Researcher: The target is nucleoside diphosphate kinase: MERTLVMIKPDGVERNLIGKIINIFEEKGLKVVAIKKLRLTKEQAKAFYIVHKDRPFYESLTDYISSGSVVAIVFEGENAIKKVREIMGATDPKDAEEGTIRKLFGLNKEKNTVHGSDSPESAKKEINFFFSESELIAAE

The starting nanobody, numbered sequentially like the target, is: EVQLVESGGGLVQAGGSLGLSCSASGLTFSEYEMGWYRQAPGKQREFVARISTYGSTNYADTVKGRFTISRDNAKNTVYLQMNSLKPEDTAVYYCSSDDRYLETYWGQGTLVTVSS

Here is the predicted structure of the unmutated complex.
């Protein structure tokens, strides 16, 4: 069983989509292992997205992610990383596949509702960013 | 300037195979998720396949098992191998690049026609 991180972005939290998004993932066979609602500081957002530090959008992205509360969720399932990203849909909501989260709820490319880990390496790093080992063991 | 140039399109009989390629320039290719979309006349552009920076692939249900996406970071090129082609696969195929946040770039497309 593979684990991945999903983060519901401020636009999804503000619009009361937390429950709807979790339900979509659970209906597709993914199990919630851990869940946490928090507000990131700008510095925490910069640390989470450090892989993008040299990109022109880095300041805008980290301003946005720290602009409101987020919900971090660890999901578990067979091929969870790939499955979550399929359920999320394409980055731009207008190009997202029917039935995906971004097609249903995404507002635009920046406010596209959800983040999901894109590799096993990033999943491990992103999960550990939000959850301690003791929090993950207790949730088993 | 980012440029994506598709090649390999053409006319093929149903049941046949065709390989598409897309050369990218003006970007750090290894940092981009690459993909293929297609648009048939009178229809909306639809997702076909994408490949992450780590090589993980996703496919539309209508092409699973018949199409294979791959990438060669040394050549800044993404490929789409299309097997068991059907007339329904007739479309203009577009290469895309996505920085996983704000930037999405598109090629001009290559026409694939699958005859009965």
């Amino acid at each position: 069983m593979e684990r991945t991180l999903v983060m519901i972005k401020p636009d999804g939290v503000e619009r009361n989509l937390i429950g709807k998004i979790i339900n979509i993932f659970e209906e597709k066979g993914l199990k919630v292992v851990a869940i946490k609602k928090l507000r990131l500081t700008k510095e925490q957002a910069k640390a989470f997205y450090i892989v993008h530090k040299d990109r022109p959008f880095y300041e805008s992205l980290t301003d946005y992610i720290s602009s409101g509360s987020v919900v971090a969720i660890v999901f578990e399932g067979e091929n969870a990383i790939k499955k979550v990203r399929e359920i999320m849909g394409a980055t731009d909501p207008k190009d997202a596949e029917e039935g995906t989260i971004r097609k249903l709820f995404g507002l635009n490319k920046e406010k596209n509702t959800v983040h999901g880990s894109d590799s096993p390496e990033s999943a491990k790093k992103e999960i550990n960013f939000f959850f301690s080992e003791s929090e993950l063991i207790a949730a088993e | 300037e980012v440029q994506l140039v598709e090649s390999g399109g053409g006319l093929v009989q149903a049941g046949g195979s065709l390989g598409l390629s897309c050369s990218a320039s003006g970007l750090t290719f290894s940092e981009y998720e690459m993909g293929w979309y297609r648009q048939a006349p009178g229809k909306q552009r639809e997702f076909v396949a994408r490949i992450s920076t780590y090589g993980s692939t996703n496919y539309a249900d209508t092409v699973k098992g018949r199409f294979t996406i791959s990438r060669d970071n040394a050549k800044n090129t993404v490929y789409l191998q299309m097997n068991s082609l059907k007339p329904e696969d007739t479309a203009v195929y577009y290469c895309s690049s996505d920085d996983r946040y704000l930037e999405t770039y598109w090629g001009q497309g290559t026409l694939v026609t699958v005859s009965s």

Modeller: Every structure and change in binding here is a computed prediction, not a measurement.

Researcher: The binder's Asn58, in CDR2, packs against the target's Glu86 and hydrogen-bonds to it. Does N58E leave predicted binding better or worse than the starting reference?

Modeller: Worse, with no reliable pose. A carboxylate probably repels Glu86, where the neutral amide could donate a hydrogen bond.

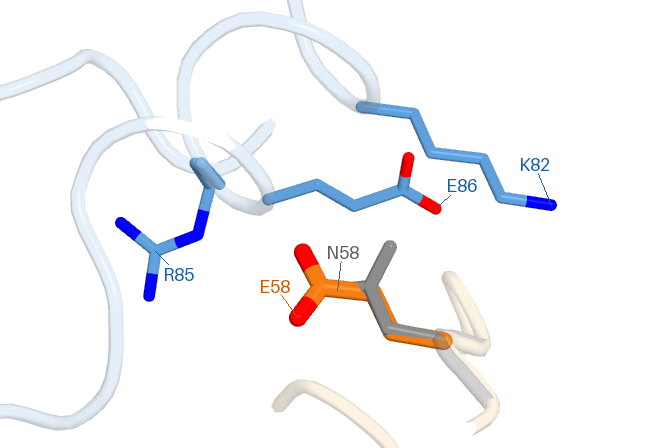
N58E on the earlier pose near the target's Lys82, Arg85 and Glu86, with the old side chain gray, the new orange and target residues blue. Throughout, dashed lines are the polar contacts of just the one model drawn; the text goes by what most predictions agree on, which may be fewer bonds.

Researcher: In CDR3, the binder's Asp98 hydrogen-bonds to Thr91 on a target loop. What is the net effect of D98E?

Modeller: A predicted net loss, and the binder's placement becomes uncertain. The charge is unchanged, so the extra methylene may carry the carboxylate past its partner.

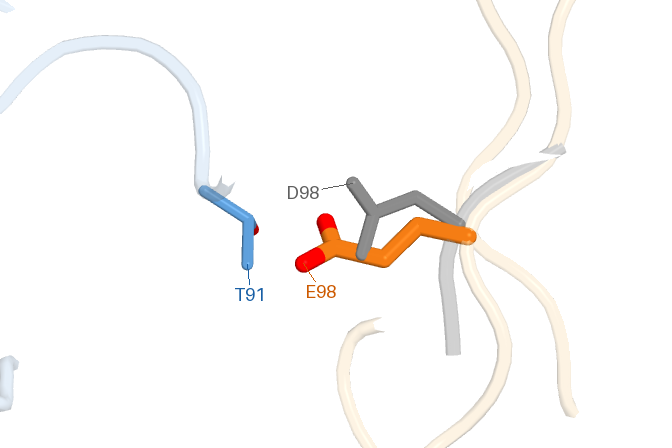
D98E on the earlier pose, beside the target's Thr91.

Researcher: The binder's Leu102, in CDR3, packs against the target's Phe57, Lys109 and Glu110, and its backbone hydrogen-bonds to Lys109. Is L102P favourable?

Modeller: No, it is predicted to be unfavourable, and no dependable pose emerges. Proline lacks leucine's reach and constrains the backbone, either of which could disturb this patch.

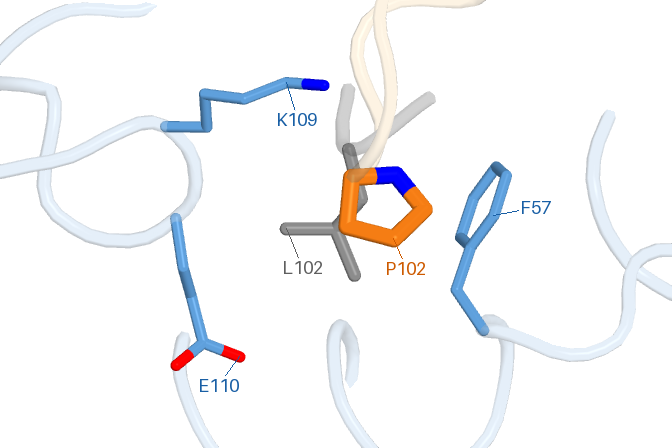
L102P on the earlier pose, with the target's Phe57, Lys109 and Glu110.

Researcher: Back at the binder's Asn58, which bonds to the target's Glu86, does N58S tighten or loosen the modelled complex?

Modeller: It tightens it, and this design becomes the reference. Serine keeps the hydrogen bond and packing with Glu86. The binder's Arg100 also gains packing on the target's Arg85, and its Glu103 on the target's Phe57. A smaller neutral donor may let the binder settle closer.

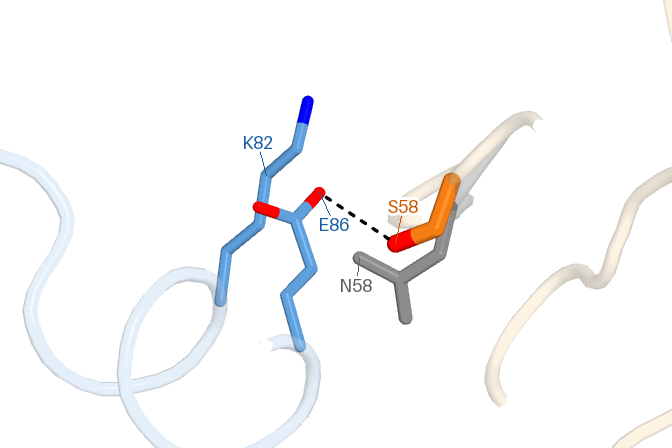
N58S with the target's Lys82 and Glu86.

Researcher: The binder's Leu102 still rests on the target's Phe57, Lys109 and Glu110. Is L102T predicted to bind better or worse than the new reference?

Modeller: Worse. Threonine only grazes Phe57 and Lys109, and the packing just gained by the binder's Arg100 and Glu103 disappears. As with proline, the patch seems to miss leucine's longer hydrophobic side chain.

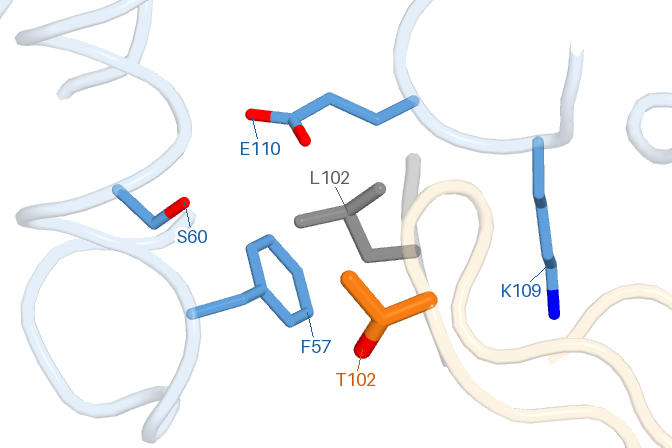
L102T with the target's Phe57, Lys109 and Glu110.

Researcher: The binder's Ser56, in CDR2, just brushes Lys82 on a target helix. What does S56N do to binding overall?

Modeller: It brings a large predicted loss, with no trustworthy pose. So faint a contact hardly explains that, though a larger side chain may crowd the helix or reshape CDR2.

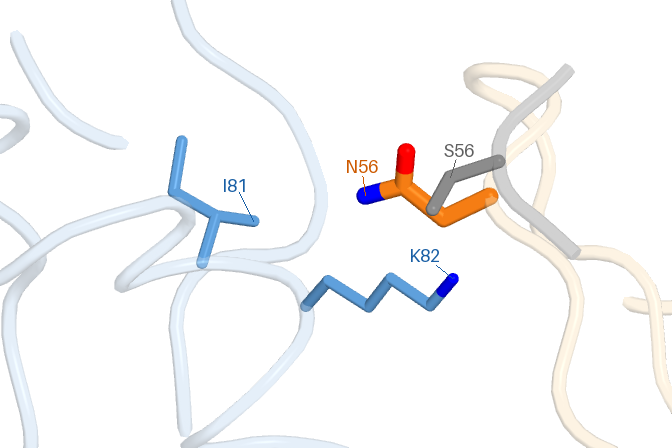
S56N with the target's Ile81 and Lys82.

Researcher: The binder's Arg100, in CDR3, packs against the target's Arg85 and Asp118, close to the positive charges of the target's Arg85 and Arg102. Is R100K a favourable mutation?

Modeller: No, it is strongly unfavourable in the prediction, and the binding position is unresolved. Charge alone seems insufficient. Arginine's flat guanidinium can stack against another arginine and offer several hydrogen bonds, which lysine cannot match.

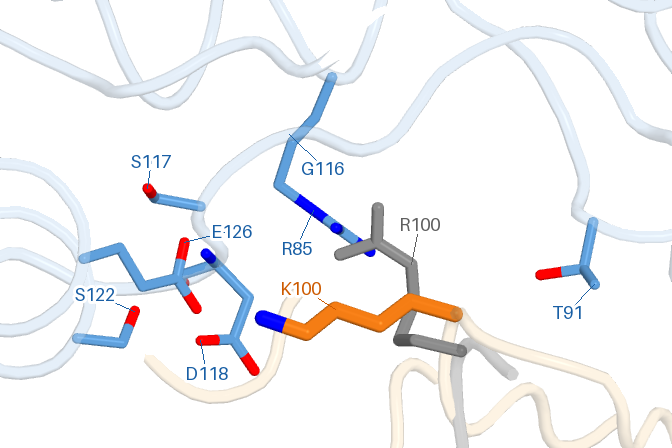
R100K with the target's Arg85, Thr91 and Asp118.

Researcher: The binder's Ser58 packs and hydrogen-bonds with the target's Glu86. In the model, does S58G tighten or loosen the complex?

Modeller: It loosens it greatly, leaving no convincing pose. Glycine removes the hydroxyl and adds flexibility, so serine's advantage probably depends on keeping the hydrogen bond while being small.

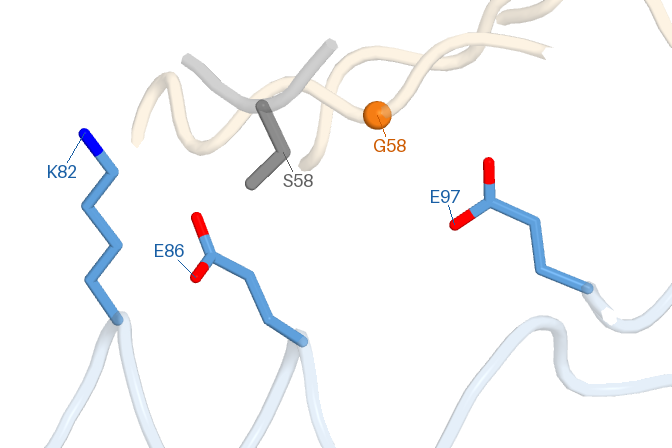
S58G with the target's Lys82, Glu86 and Glu97.

Researcher: The binder's Tyr101, in CDR3, lies against the target's Tyr49, His52, Phe57 and Leu61. Should we expect better or worse binding from Y101N?

Modeller: Far worse, and the binder cannot be placed with confidence. These neighbours are largely aromatic or hydrophobic, and probably compensate a polar amide poorly for the water it sheds.

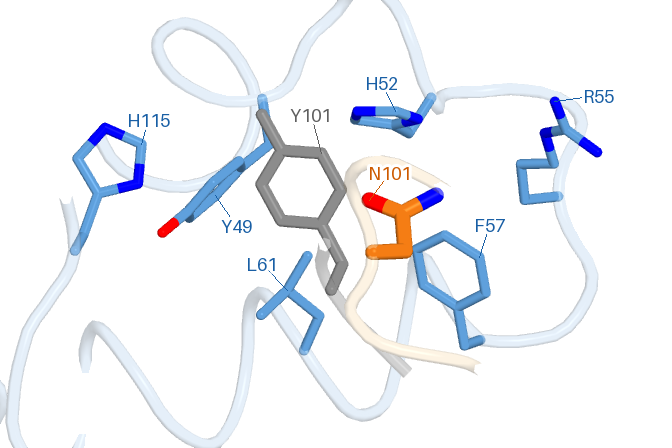
Y101N on the earlier pose, with the target's Tyr49, His52, Phe57 and Leu61.

Researcher: The binder's Asp99, also in CDR3, packs against the target's Phe57. What is the net result of D99E?

Modeller: A net loss in predicted binding. Glutamate packs against the target's Arg55 and forms a salt bridge with it, but leaves Phe57. The binder's Tyr101 also loses Phe57, and its Arg100 loses the target's Arg85. The longer side chain seems to gain its ion pair at the expense of the loop's fit.

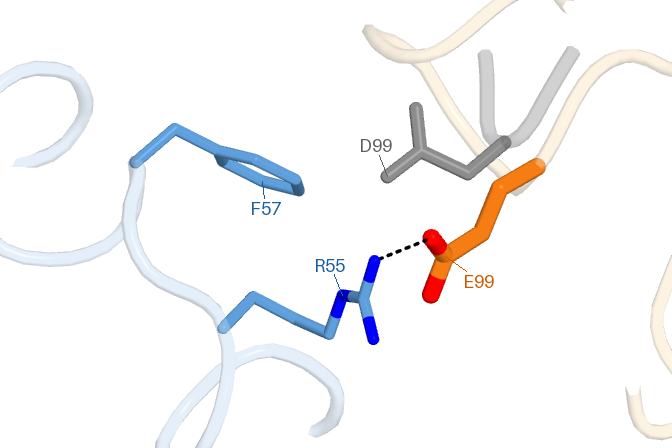
D99E with the target's Arg55 and Phe57.

Researcher: Returning to the binder's Ser56, in light contact with the target's Lys82, is S56K favourable?

Modeller: No, the prediction is very unfavourable, without a credible pose. Repulsion from Lys82 may contribute, but neutral asparagine also fares badly, so size or loop shape is a likelier shared cause.

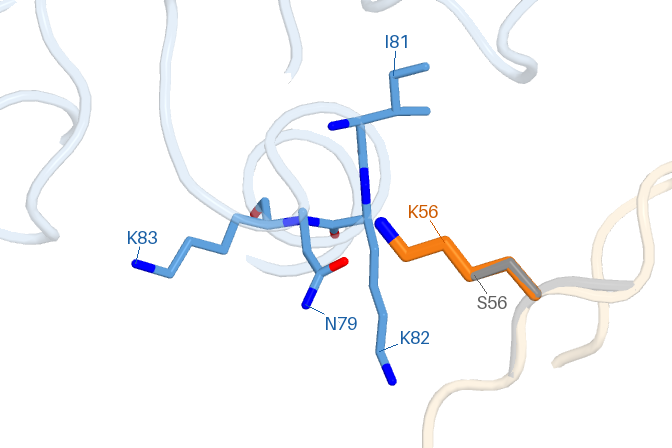
S56K on the earlier pose, with the target's Ile81, Lys82 and Lys83.

Researcher: The binder's Arg100 sits against the target's Arg85 and Asp118. Does R100Y make the modelled complex tighter or looser?

Modeller: Much looser, with no settled pose. Tyrosine removes the like-charge pairing and is flat, but its bulky neutral ring probably cannot complement Asp118 as guanidinium does.

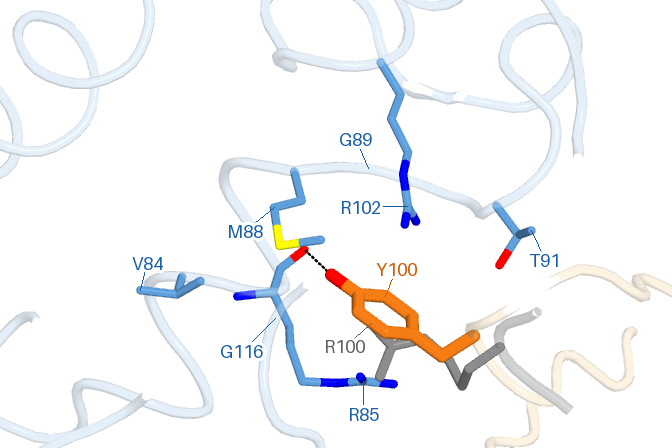
R100Y with the target's Arg85, Thr91 and Arg102.

Researcher: And R100I, replacing that same arginine beside the target's Arg85 and Asp118: better or worse than the reference?

Modeller: Predicted binding is far worse, and again the pose is uncertain. Isoleucine is short, branched and nonpolar in a charged site. Together, the three replacements suggest that arginine's reach, shape and charge matter in combination.

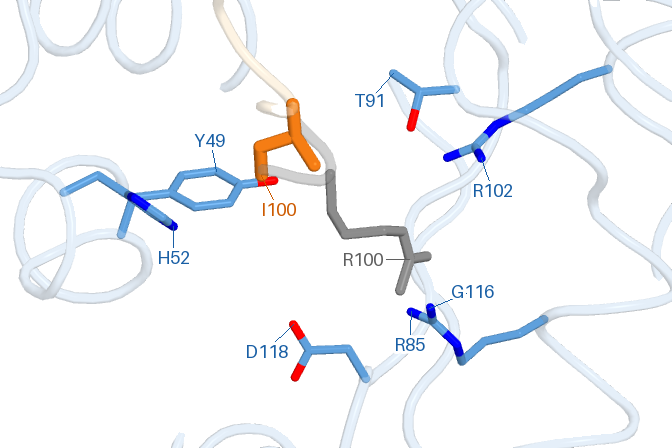
R100I on the earlier pose, with the target's Arg85, Arg102 and Asp118.

Researcher: The binder's Ser52, in CDR2, has no lasting contact with the target. What is the net effect of S52T?

Modeller: A large computed loss, with no reliable placement. The contacts do not explain it, though the added methyl might disturb CDR2's shape.

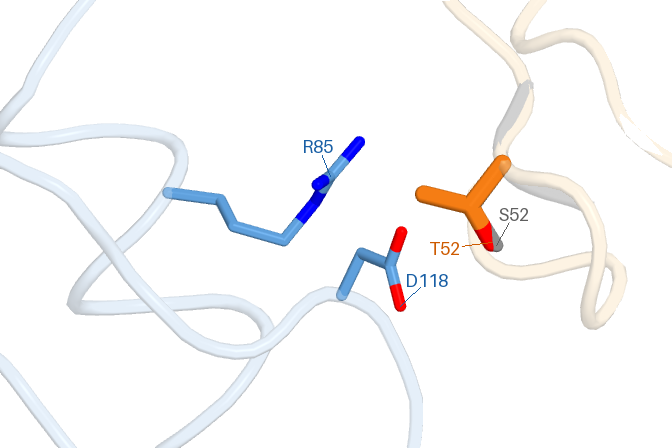
S52T on the earlier pose, with the target's Arg85 and Asp118.

Researcher: The binder's Arg50, in CDR2, forms a salt bridge with Glu97 on a target loop. Does the prediction favour R50K?

Modeller: No, it is unfavourable. Lysine loses the bridge and only skims the target's Arg85 and Glu86. Reaching Glu97 probably takes arginine's longer, forked side chain.

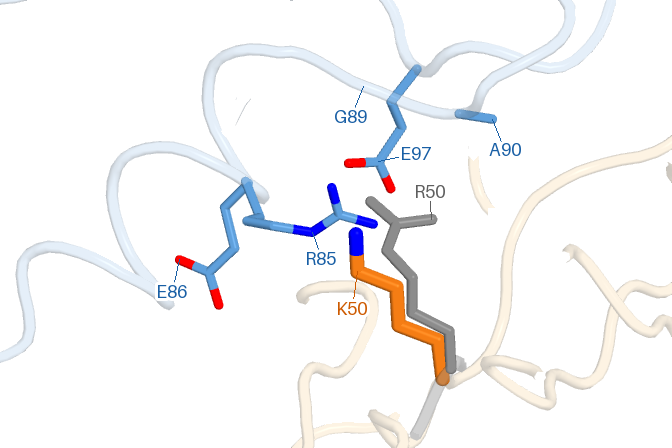
R50K with the target's Arg85, Glu86 and Glu97.

Researcher: The binder's Tyr101 packs against the target's Tyr49, His52, Phe57 and Leu61. Does Y101V tighten or loosen the predicted complex?

Modeller: It tightens it, so the mutation joins N58S in the reference. Valine gives up Tyr49 but keeps the other three. Set beside asparagine, this suggests that nonpolar character matters more than size, and a compact side chain may fit more easily than the ring.

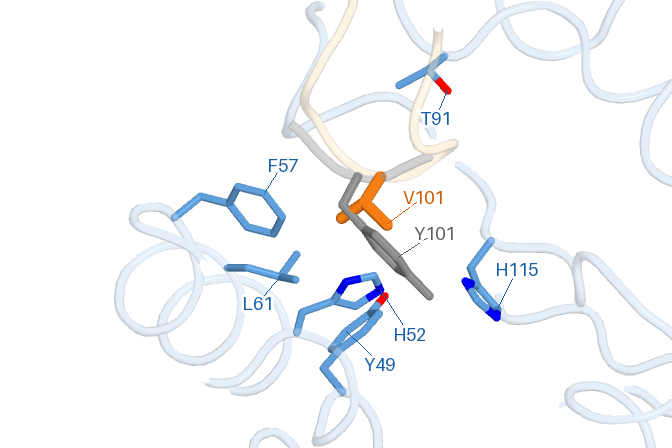
Y101V with the target's Tyr49, His52, Phe57 and Leu61.

Researcher: The binder's Thr104, in CDR3, packs against the target's Thr91. Does T104I leave predicted binding better or worse?

Modeller: Better, and it is carried forward. Isoleucine keeps Thr91 and adds packing against the target's Asp92 and Lys109. It retains threonine's branching, and its larger hydrocarbon surface probably covers the nonpolar parts of these loop residues.

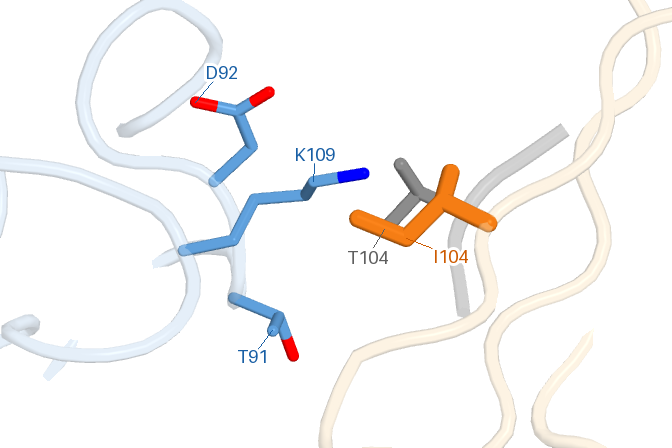
T104I with the target's Thr91, Asp92 and Lys109.

Researcher: Which design is best overall?

Modeller: The one combining N58S, Y101V and T104I. It is predicted to bind far better than the start, with a confidently modelled interface.

Its sequence is: EVQLVESGGGLVQAGGSLGLSCSASGLTFSEYEMGWYRQAPGKQREFVARISTYGSTSYADTVKGRFTISRDNAKNTVYLQMNSLKPEDTAVYYCSSDDRVLEIYWGQGTLVTVSS

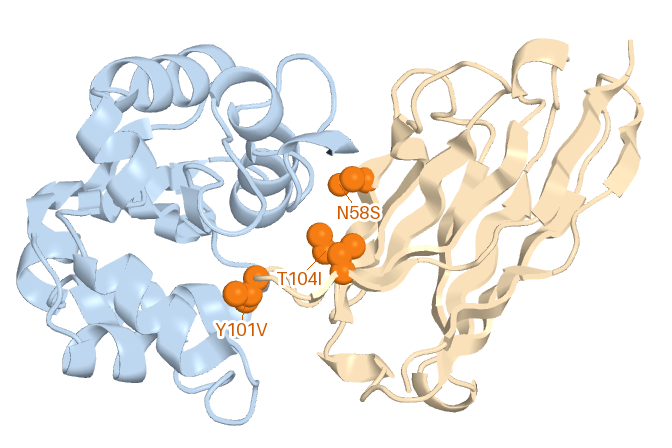
The whole final complex, with the target pale blue, the binder pale orange and the side chains that differ from the start as orange spheres.

Researcher: What does this target want from a binder?

Modeller: The predictions favour nonpolar packing from CDR3: compact Val101 against the target's His52, Phe57 and Leu61, Leu102 across its Phe57, Lys109 and Glu110, and Ile104 over its Thr91, Asp92 and Lys109.

Around these, they favour closely fitted polar groups. The binder's Ser58 supplies a small neutral donor to the target's Glu86, and its Arg50 and Arg100 form salt bridges with the target's Glu97 and Asp118. Short acids suit binder positions 98 and 99, facing the target's Thr91 and Arg55. The binder's Glu33, Arg45 and Glu103 also pair with the target's Arg85, Asp95 and Arg55, respectively, though no mutation tests them.

The predictions argue against an acid or glycine at binder position 58, a polar amide at 101, shortening Leu102, replacing Arg50 or Arg100, and enlarging Ser52 or Ser56. Even swaps that keep the charge, aspartate to glutamate or arginine to lysine, lose predicted binding at the positions tried.